The target is a glycan binding protein Y3-like domain-containing protein from leotiomyceta.

Target sequence: MHFSTFLIAAIALCATSASGKCFQTGKNWGDHAEAKKQLANACNELKGTYHPRQIAARCRYNSPGQVSYIFEIENYNSGDAQIPQDECERNLGAQIDNCGHGGEATHAGVRFRADPNKGSC

Starting minibinder: VVLDLPAEGPYAAAVEFFRRTLARLRAESGDDDDDVAVLRRAVRELRAWMKEHGLEPDPGFTFTD

Co-folded model of the target and the binder:
Amino acid sequence: MHFSTFLIAAIALCATSASGKCFQTGKNWGDHAEAKKQLANACNELKGTYHPRQIAARCRYNSPGQVSYIFEIENYNSGDAQIPQDECERNLGAQIDNCGHGGEATHAGVRFRADPNKGSC
Amino acid sequence: VVLDLPAEGPYAAAVEFFRRTLARLRAESGDDDDDVAVLRRAVRELRAWMKEHGLEPDPGFTFTD
């Protein structure tokens, strides 16, 4: 009882591991295959070494769909994080797959945010 | 919109200002925000903050509004 309560409270306060949320309103992704294609293009530029507190973002545009996509990565760790192409696509792609209006999640201290928007970049 | 903001050397304070500003603007806009416009606004505020503090972007500290 006392032991478990202490542990639960500590976790809830700090978000010390993976956490995430789906956005509840706004533009939806539409064509997931197109969003995933634009994600791959964004990840070609977003992959690499992220120093502590470093943030990067790219906007991609689906002209036929009139939807733009903001893909964002931020390192909350106190040390460097290596984000290769496949990890970038996996962690941002999960927001496409799991969150109809976009979302964000933190994996091993790195925040991944993907958000569809009406209109162009 | 392109952002690459390493929080190193003289830019640590600028990136902290940007992070706080972006979080504030996103909170004000809510989930149905125009994320492109919000990000552009945050970049414009960062640009003004850096000018006020005598900081110029370098090749590794990149942003467009």
């Amino acid at each position: 009882m006392h032991f478990s309560t202490f542990l639960i409270a500590a976790i809830a306060l700090c978000a010390t591991s993976a956490s995430g949320k789906c956005f509840q309103t706004g533009k939806n992704w539409g064509d997931h295959a197109e969003a995933k294609k634009q994600l791959a293009n964004a990840c070609n530029e977003l992959k690499g070494t992220y120093h502590p507190r470093q943030i990067a973002a790219r906007c991609r545009y689906n002209s036929p769909g009139q939807v733009s996509y903001i893909f964002e990565i931020e390192n909350y760790n106190s040390g460097d994080a290596q984000i290769p192409q496949d990890e970038c696509e996996r962690n941002l792609g999960a927001q496409i797959d799991n969150c109809g209006h976009g979302g964000e999640a933190t994996h091993a201290g790195v925040r991944f945010r993907a958000d569809p928007n009406k209109g162009s970049c | 919109v392109v952002l690459d903001l390493p929080a190193e050397g003289p830019y640590a304070a600028a990136v902290e200002f940007f992070r706080r500003t972006l979080a504030r603007l996103r909170a004000e806009s809510g989930d149905d925000d125009d994320d492109v416009a919000v990000l552009r606004r945050a970049v414009r505020e960062l640009r003004a903050w850096m000018k006020e503090h005598g900081l110029e972007p370098d090749p590794g500290f990149t942003f467009t509004d």

All structures and binding outcomes here are computed predictions, not measurements.

## Variant 1: L5P/E8K/E16D

In the starting binder, the first baseline, strand residue L5 lies against target I55 and hydrogen-bonds with it backbone to backbone. Loop residue E8 hydrogen-bonds to target H51, and E16 in helix 1 grazes target R53.

The variant is predicted to bind far worse. Those bonds disappear, as does the pairing of binder V1 and L3 with target C59 and A57. Proline has no backbone NH to donate, so it may unzip the strand, though its effect is not isolated.

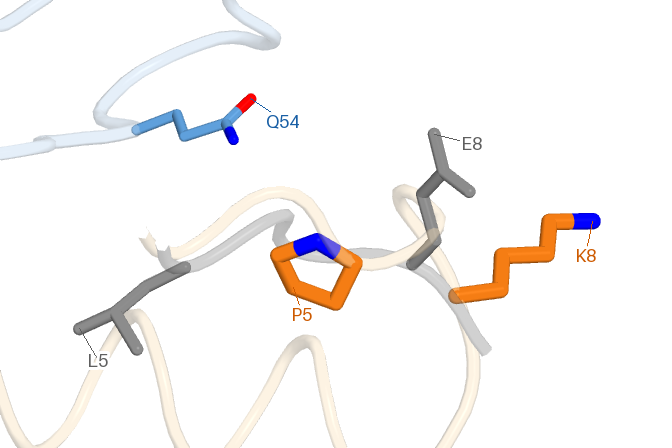
L5P/E8K near target Q54, with old side chains gray, new ones orange and target residues blue. Each close-up shows one of several predicted models, with close polar atoms joined by dashes; some don't hold up in repeat predictions, and the text doesn't count them.

## Variant 2: L5I/E8R

Binder L5, paired with target I55, becomes its beta-branched isomer, while E8, bonded to target H51, reverses charge.

The result is a predicted loss. Binder I5 keeps leucine's contacts and V15 now rests on target R53, but R8 only brushes H51. The missing hydrogen bond is a plausible cost, and the surviving strand pairing may explain why the loss is smaller than in variant 1.

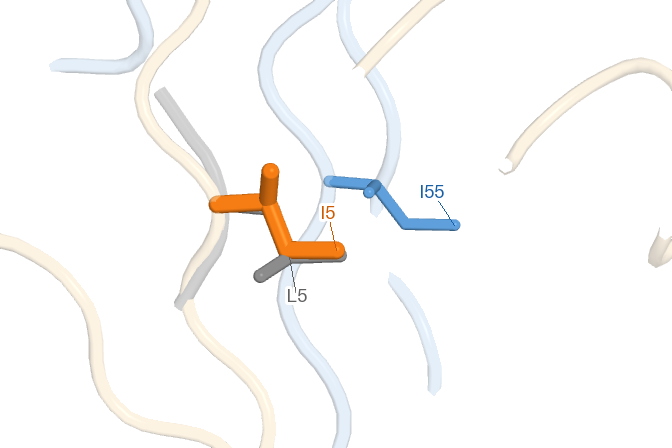
L5I beside target I55.

## Variant 3: D4E/F18L/L22Q

On the binder's strand, D4 forms a salt bridge with target R58. In helix 1, F18 rests on target I55 and L22 skims target E72.

This variant is far less likely to bind, by the model, and has no reliable placement. A longer acid might fit the bridge poorly, while the helix substitutions remove hydrophobic bulk, but these possibilities cannot be separated.

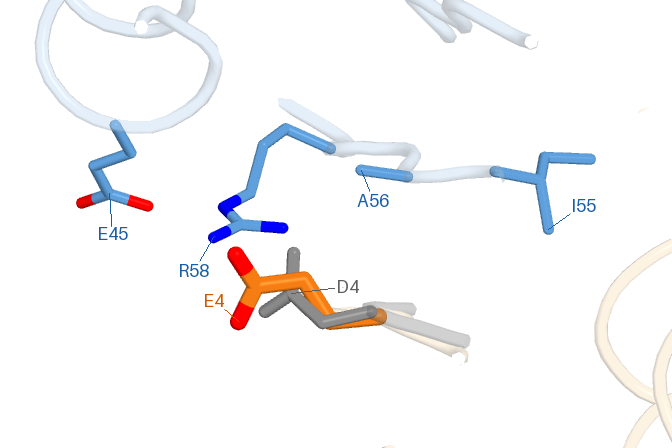
D4E with target I55, A56 and R58.

## Variant 4: A7I/R40I

Isoleucine replaces both A7, a loop residue against target R53, and R40, which hydrogen-bonds from helix 2 to the backbone of target C121.

A large predicted loss follows, with the docking too uncertain to read contacts. Isoleucine's side chain cannot supply arginine's hydrogen bond, and it may also crowd the space that alanine occupies.

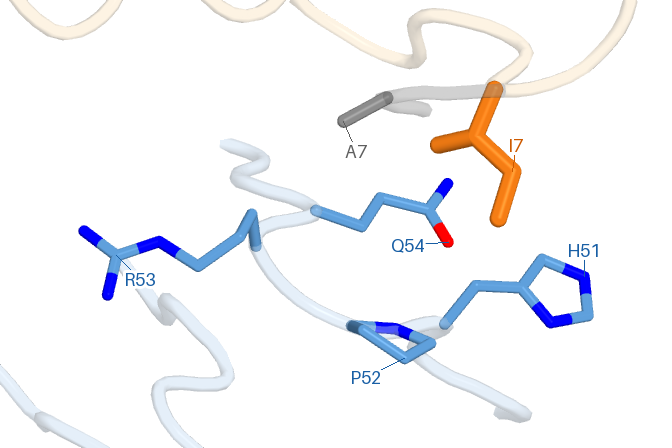
A7I beside target H51, P52, R53 and Q54.

## Variant 5: D4E/V36A

Binder D4, the salt-bridge partner of target R58, grows by a methylene. V36 in helix 2, nestled against target I70, N117 and C121, shrinks to alanine.

The pair is predicted to bind far worse, and no dependable complex emerges. Alanine could leave a cavity at the interface. D4E is also suspect, being shared with variant 3, but neither variant tests it alone.

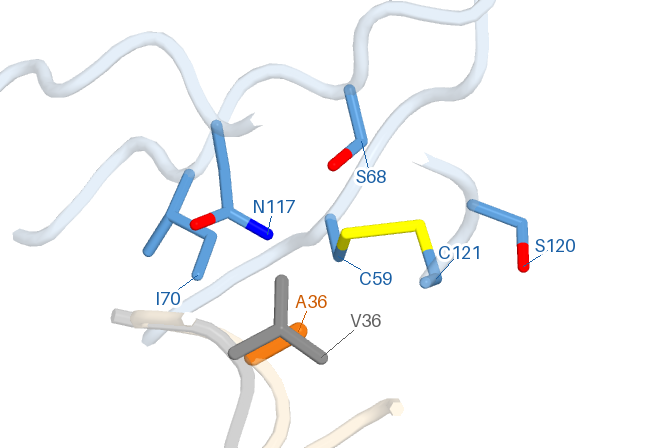
V36A among target I70, N117 and C121.

## Variant 6: R26D/D31S

R26 in helix 1 forms a salt bridge with target E72, close to the positive target residues R111 and R113. Binder loop residue D31 lies against target F23 and T25 and hydrogen-bonds to the Q24 backbone.

By the model, binding becomes much less likely, and the binder's position is unresolved. Although aspartate might seem suited to the nearby arginines, it would probably turn attraction to E72 into repulsion. Serine may also weaken the loop's contacts.

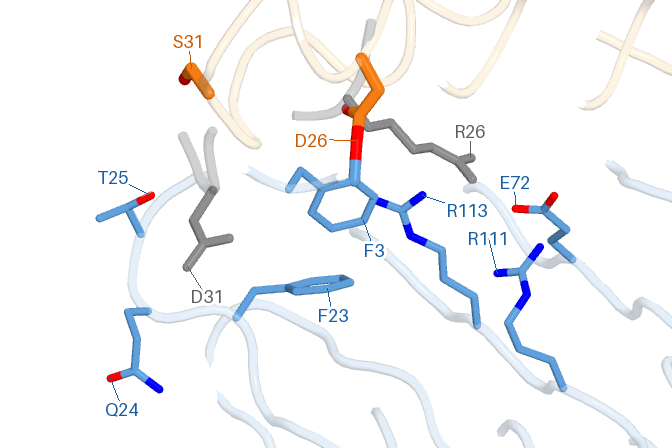
R26D/D31S with target F23, Q24, T25, E72, R111 and R113.

## Variant 7: L3F/D33Y/L39W

Aromatic rings enter at binder L3, which pairs with target A57 and touches A56; at loop residue D33, which grazes target N117; and at L39 in helix 2, which rests on target I70.

The predicted loss is large, leaving no trustworthy pose. The rings may be too bulky for the strand and helix to lie close to the target, although no single substitution can be blamed.

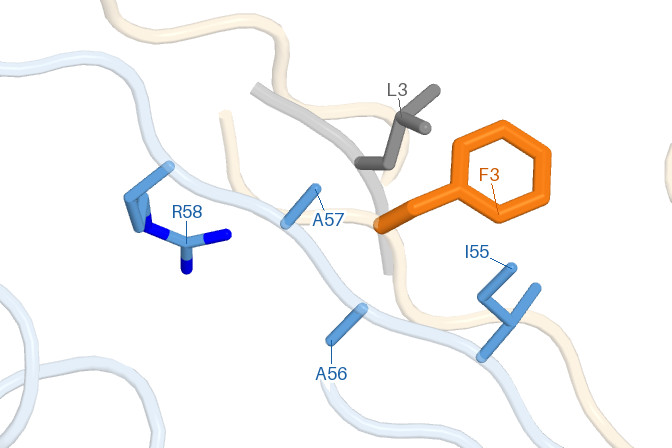
L3F, overlaid on the baseline pose, beside target I55, A56, A57 and R58.

## Variant 8: D4E/F18L/D35Q

Binder D4 bridges to target R58, and F18 covers target I55. D35 in helix 2 forms a salt bridge with target R113, beside the like-charged target D115.

This combination is predicted to bind much worse and cannot be placed reliably. Neutral glutamine would ease repulsion from D115 but give up the bridge. Since D4E/F18L also appears in variant 3, the contribution of D35Q is unclear.

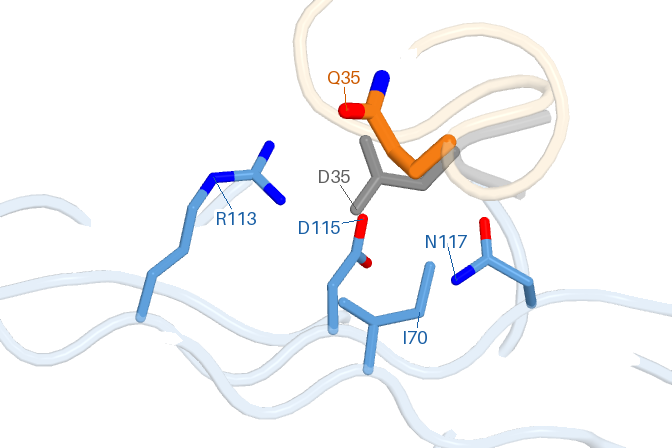
D35Q with target I70, R113, D115 and N117.

## Variant 9: D4N/D32S/V43I

Two binder acids become neutral: D4, bridged to target R58, and loop residue D32, which brushes target T25 and G26. V43 in helix 2 has no consistent target contact.

The variant is predicted to bind better and becomes the baseline. N4 trades the salt bridge for a hydrogen bond to target Q54, and binder L3 gains contact with target I55. S32 lightly touches a wider patch, including target D115, while I43 stays off the interface. The R58 bridge thus appears dispensable here, and removing charge near D115 may help the loop settle.

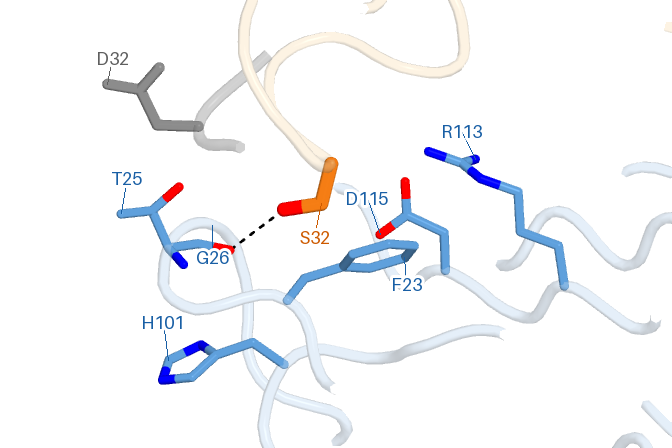
D32S near target F23, T25, G26, R113 and D115.

## Variant 10: L3I/D33G

In the new baseline, L3 lies against target I55 and A57 and pairs with the A57 backbone. Binder D33 only skims target G26.

This is a predicted gain, and both substitutions are carried forward. I3 retains the A57 contacts, the backbone of binder S32 now bonds to target T25, and binder E16 forms a salt bridge with target R53. Beta-branched isoleucine favors strands, and glycine permits unusual loop angles, so either could improve the fit.

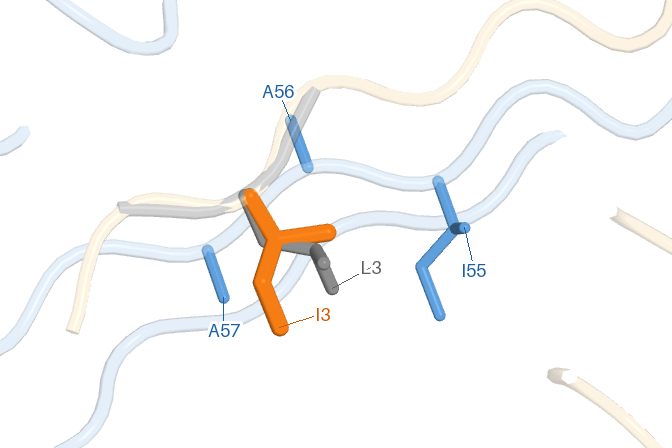
L3I against target I55, A56 and A57.

## Variant 11: D34N/G60P

Both substitutions fall in binder loops, where D34 grazes target N117 and G60 makes no lasting target contact.

The variant is far less likely to bind, by the model. N34 settles against N117 and bonds to the backbone of target K118, yet binder I3 loses a backbone hydrogen bond to target R58, and P6 loses its packing with target Q54. P60 stays off the interface, so any harm from it would be indirect, perhaps through a strained fold.

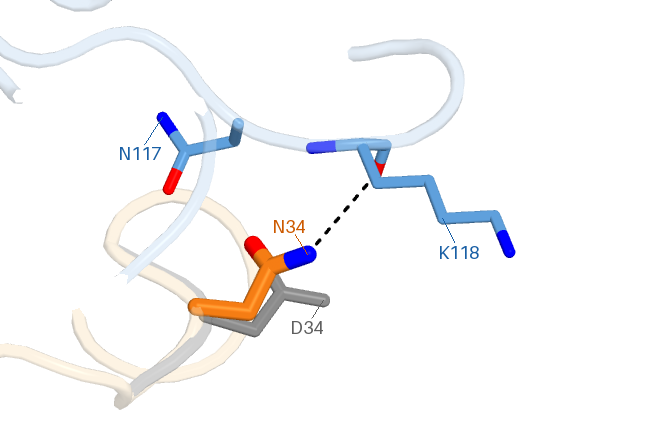
D34N beside target N117 and K118.

## Variant 12: I3T/D35E/R40S

Binder I3, against target A57, becomes more polar. D35, bridged to target R113, lengthens, and R40, bonded to the backbone of target C121, shortens.

The outcome is a large predicted loss, with no convincing bound arrangement. Serine probably cannot reach C121, threonine offers less hydrophobic surface, and glutamate may misplace its charge. Any of these could contribute.

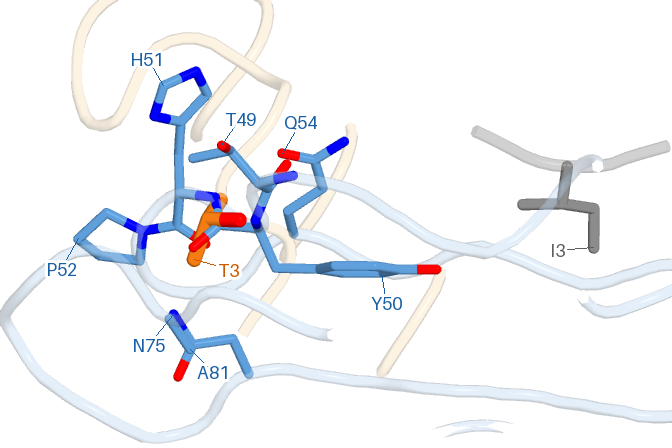
I3T, overlaid on the baseline pose, with target Y50, H51, P52 and Q54.

## Variant 13: V15T/D34N/R40K

V15 in helix 1 brushes target R53, loop residue D34 brushes target N117, and binder R40 hydrogen-bonds to the backbone of target C121.

This variant is more likely to bind, by the model, and becomes the baseline. K40 preserves the C121 bond, T15 lightly touches target R53 and I55, and N34 again engages target N117 and K118. The N34 contacts may outweigh binder D35 moving near the like-charged target E72. Because variant 11 shares both features, G60P now looks the likelier cause of that loss.

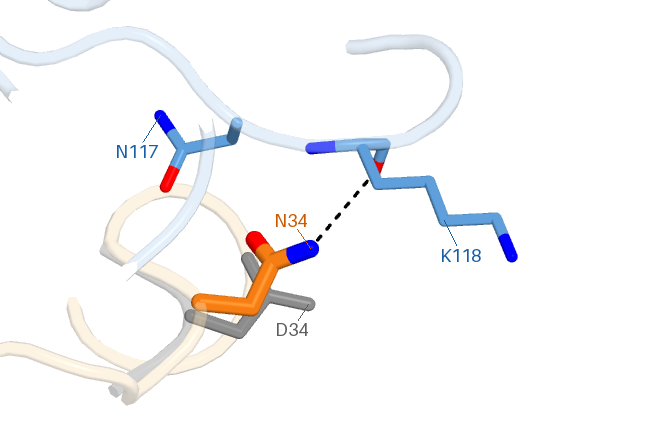
D34N with target N117 and K118.

## Variant 14: L5Y/A7M

Larger side chains replace binder L5, paired with target I55, and A7, which rests on target R53.

The variant is predicted to bind far worse. M7 reaches target P52 and R53, but Y5 has no stable contact, and the strand slips by two residues. Binder V1 now pairs with target A57 instead of C59, and I3 with target I55 instead of A57. Tyrosine may fit leucine's site poorly, though methionine could also encourage the shift.

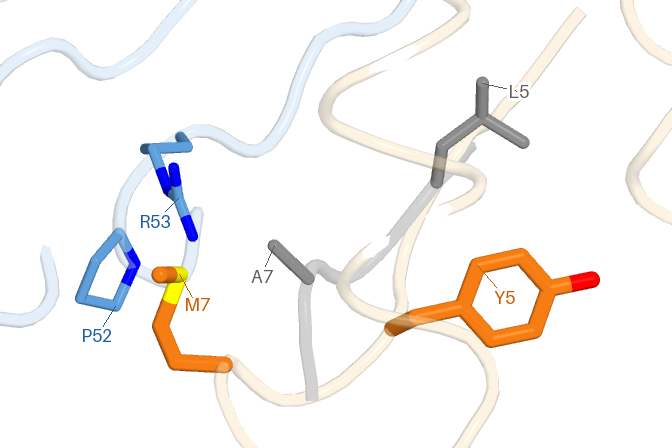
L5Y/A7M near target P52 and R53.

## Variant 15: I3V/E8S/L39F

Binder I3 lies against target A56 and A57, E8 hydrogen-bonds to target H51, and L39 leans on target I70.

Predicted binding is about the same, so the baseline stays. V3 keeps the A57 pairing, S8 lets go of H51, and F39 touches both A57 and I70. The ring's added packing may offset the lost contacts, or each change may matter little.

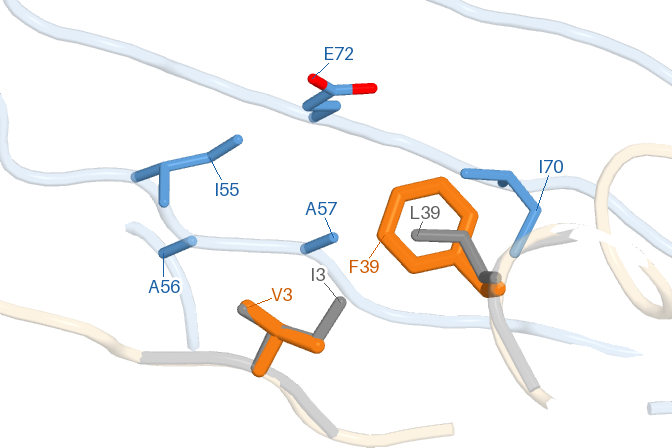
I3V/L39F with target I55, A56, A57 and I70.

## Variant 16: I3V/E16K/N34S

Binder I3, against target A56 and A57, loses a methyl group. E16, bridged to target R53, reverses charge, and N34, which engages target N117 and K118, shortens.

The prediction is essentially unchanged, and the baseline is kept. K16 loses the bridge and S34 only grazes N117, while V3 touches target I55 through A57 and binder D35 gains contact with target I70. The lost interactions seem secondary, unless the new packing compensates.

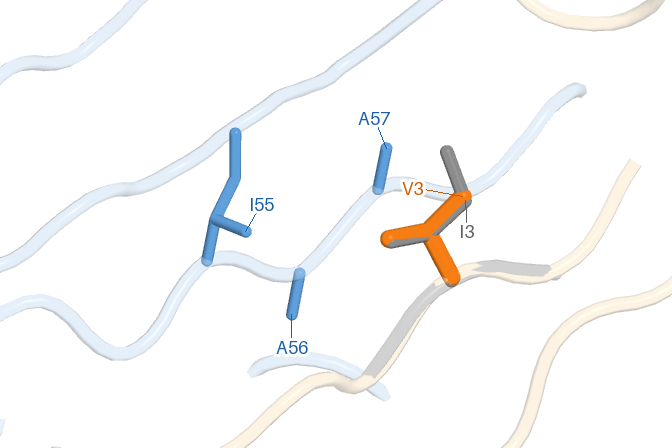
I3V beside target I55, A56 and A57.

## What the target wants

The best design is variant 13, which carries L3I/D4N/V15T/D32S/D33G/D34N/R40K/V43I and is predicted to bind far better than the start, with a confidently modelled interface.

Final sequence: VVINLPAEGPYAAATEFFRRTLARLRAESGDSGNDVAVLKRAIRELRAWMKEHGLEPDPGFTFTD

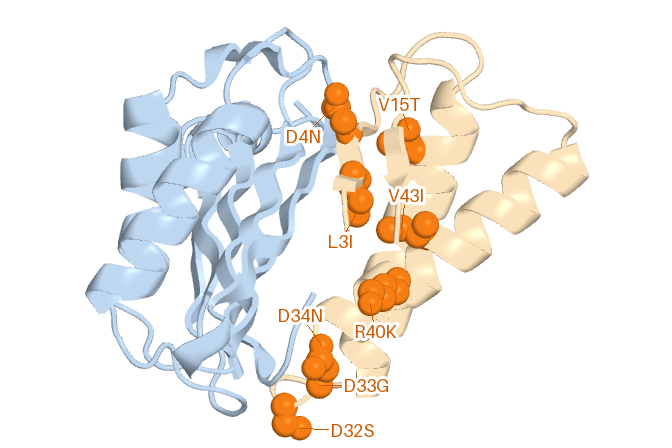
The final complex, with the target pale blue, the binder pale orange and side chains that differ from the start as orange spheres.

The substitutions come in groups, so preferences at single positions are inferences. The predictions favor a binder strand whose positions 1, 3 and 5 pair with target C59, A57 and I55. Isoleucine or valine suits position 3 and leucine position 5, with asparagine at 4 bonding to target Q54 and a small residue at 7.

In the binder's helices, the favored designs keep hydrophobic F18 against target I55, and V36 and leucine or phenylalanine at 39 against target I70. Binder R26 and D35 complement target E72 and R113, while a long hydrogen-bond donor at 40, lysine or arginine, reaches target C121. The predictions also favor a less acidic binder loop at 32 to 34, with D31 retained. The side-chain bonds of binder E8, E16 and N34 appear more negotiable.

Changes to avoid are those that accompany predicted losses: proline or tyrosine at 5, glutamate at 4, bulk at 7, positive charge at 8, charge reversal at 26, shrinking 18, 36 or 40 substantially, replacing D35, several new aromatic rings at once, and proline at 60. Above all, the predictions favor side chains that let the strand stay paired and in register with the target.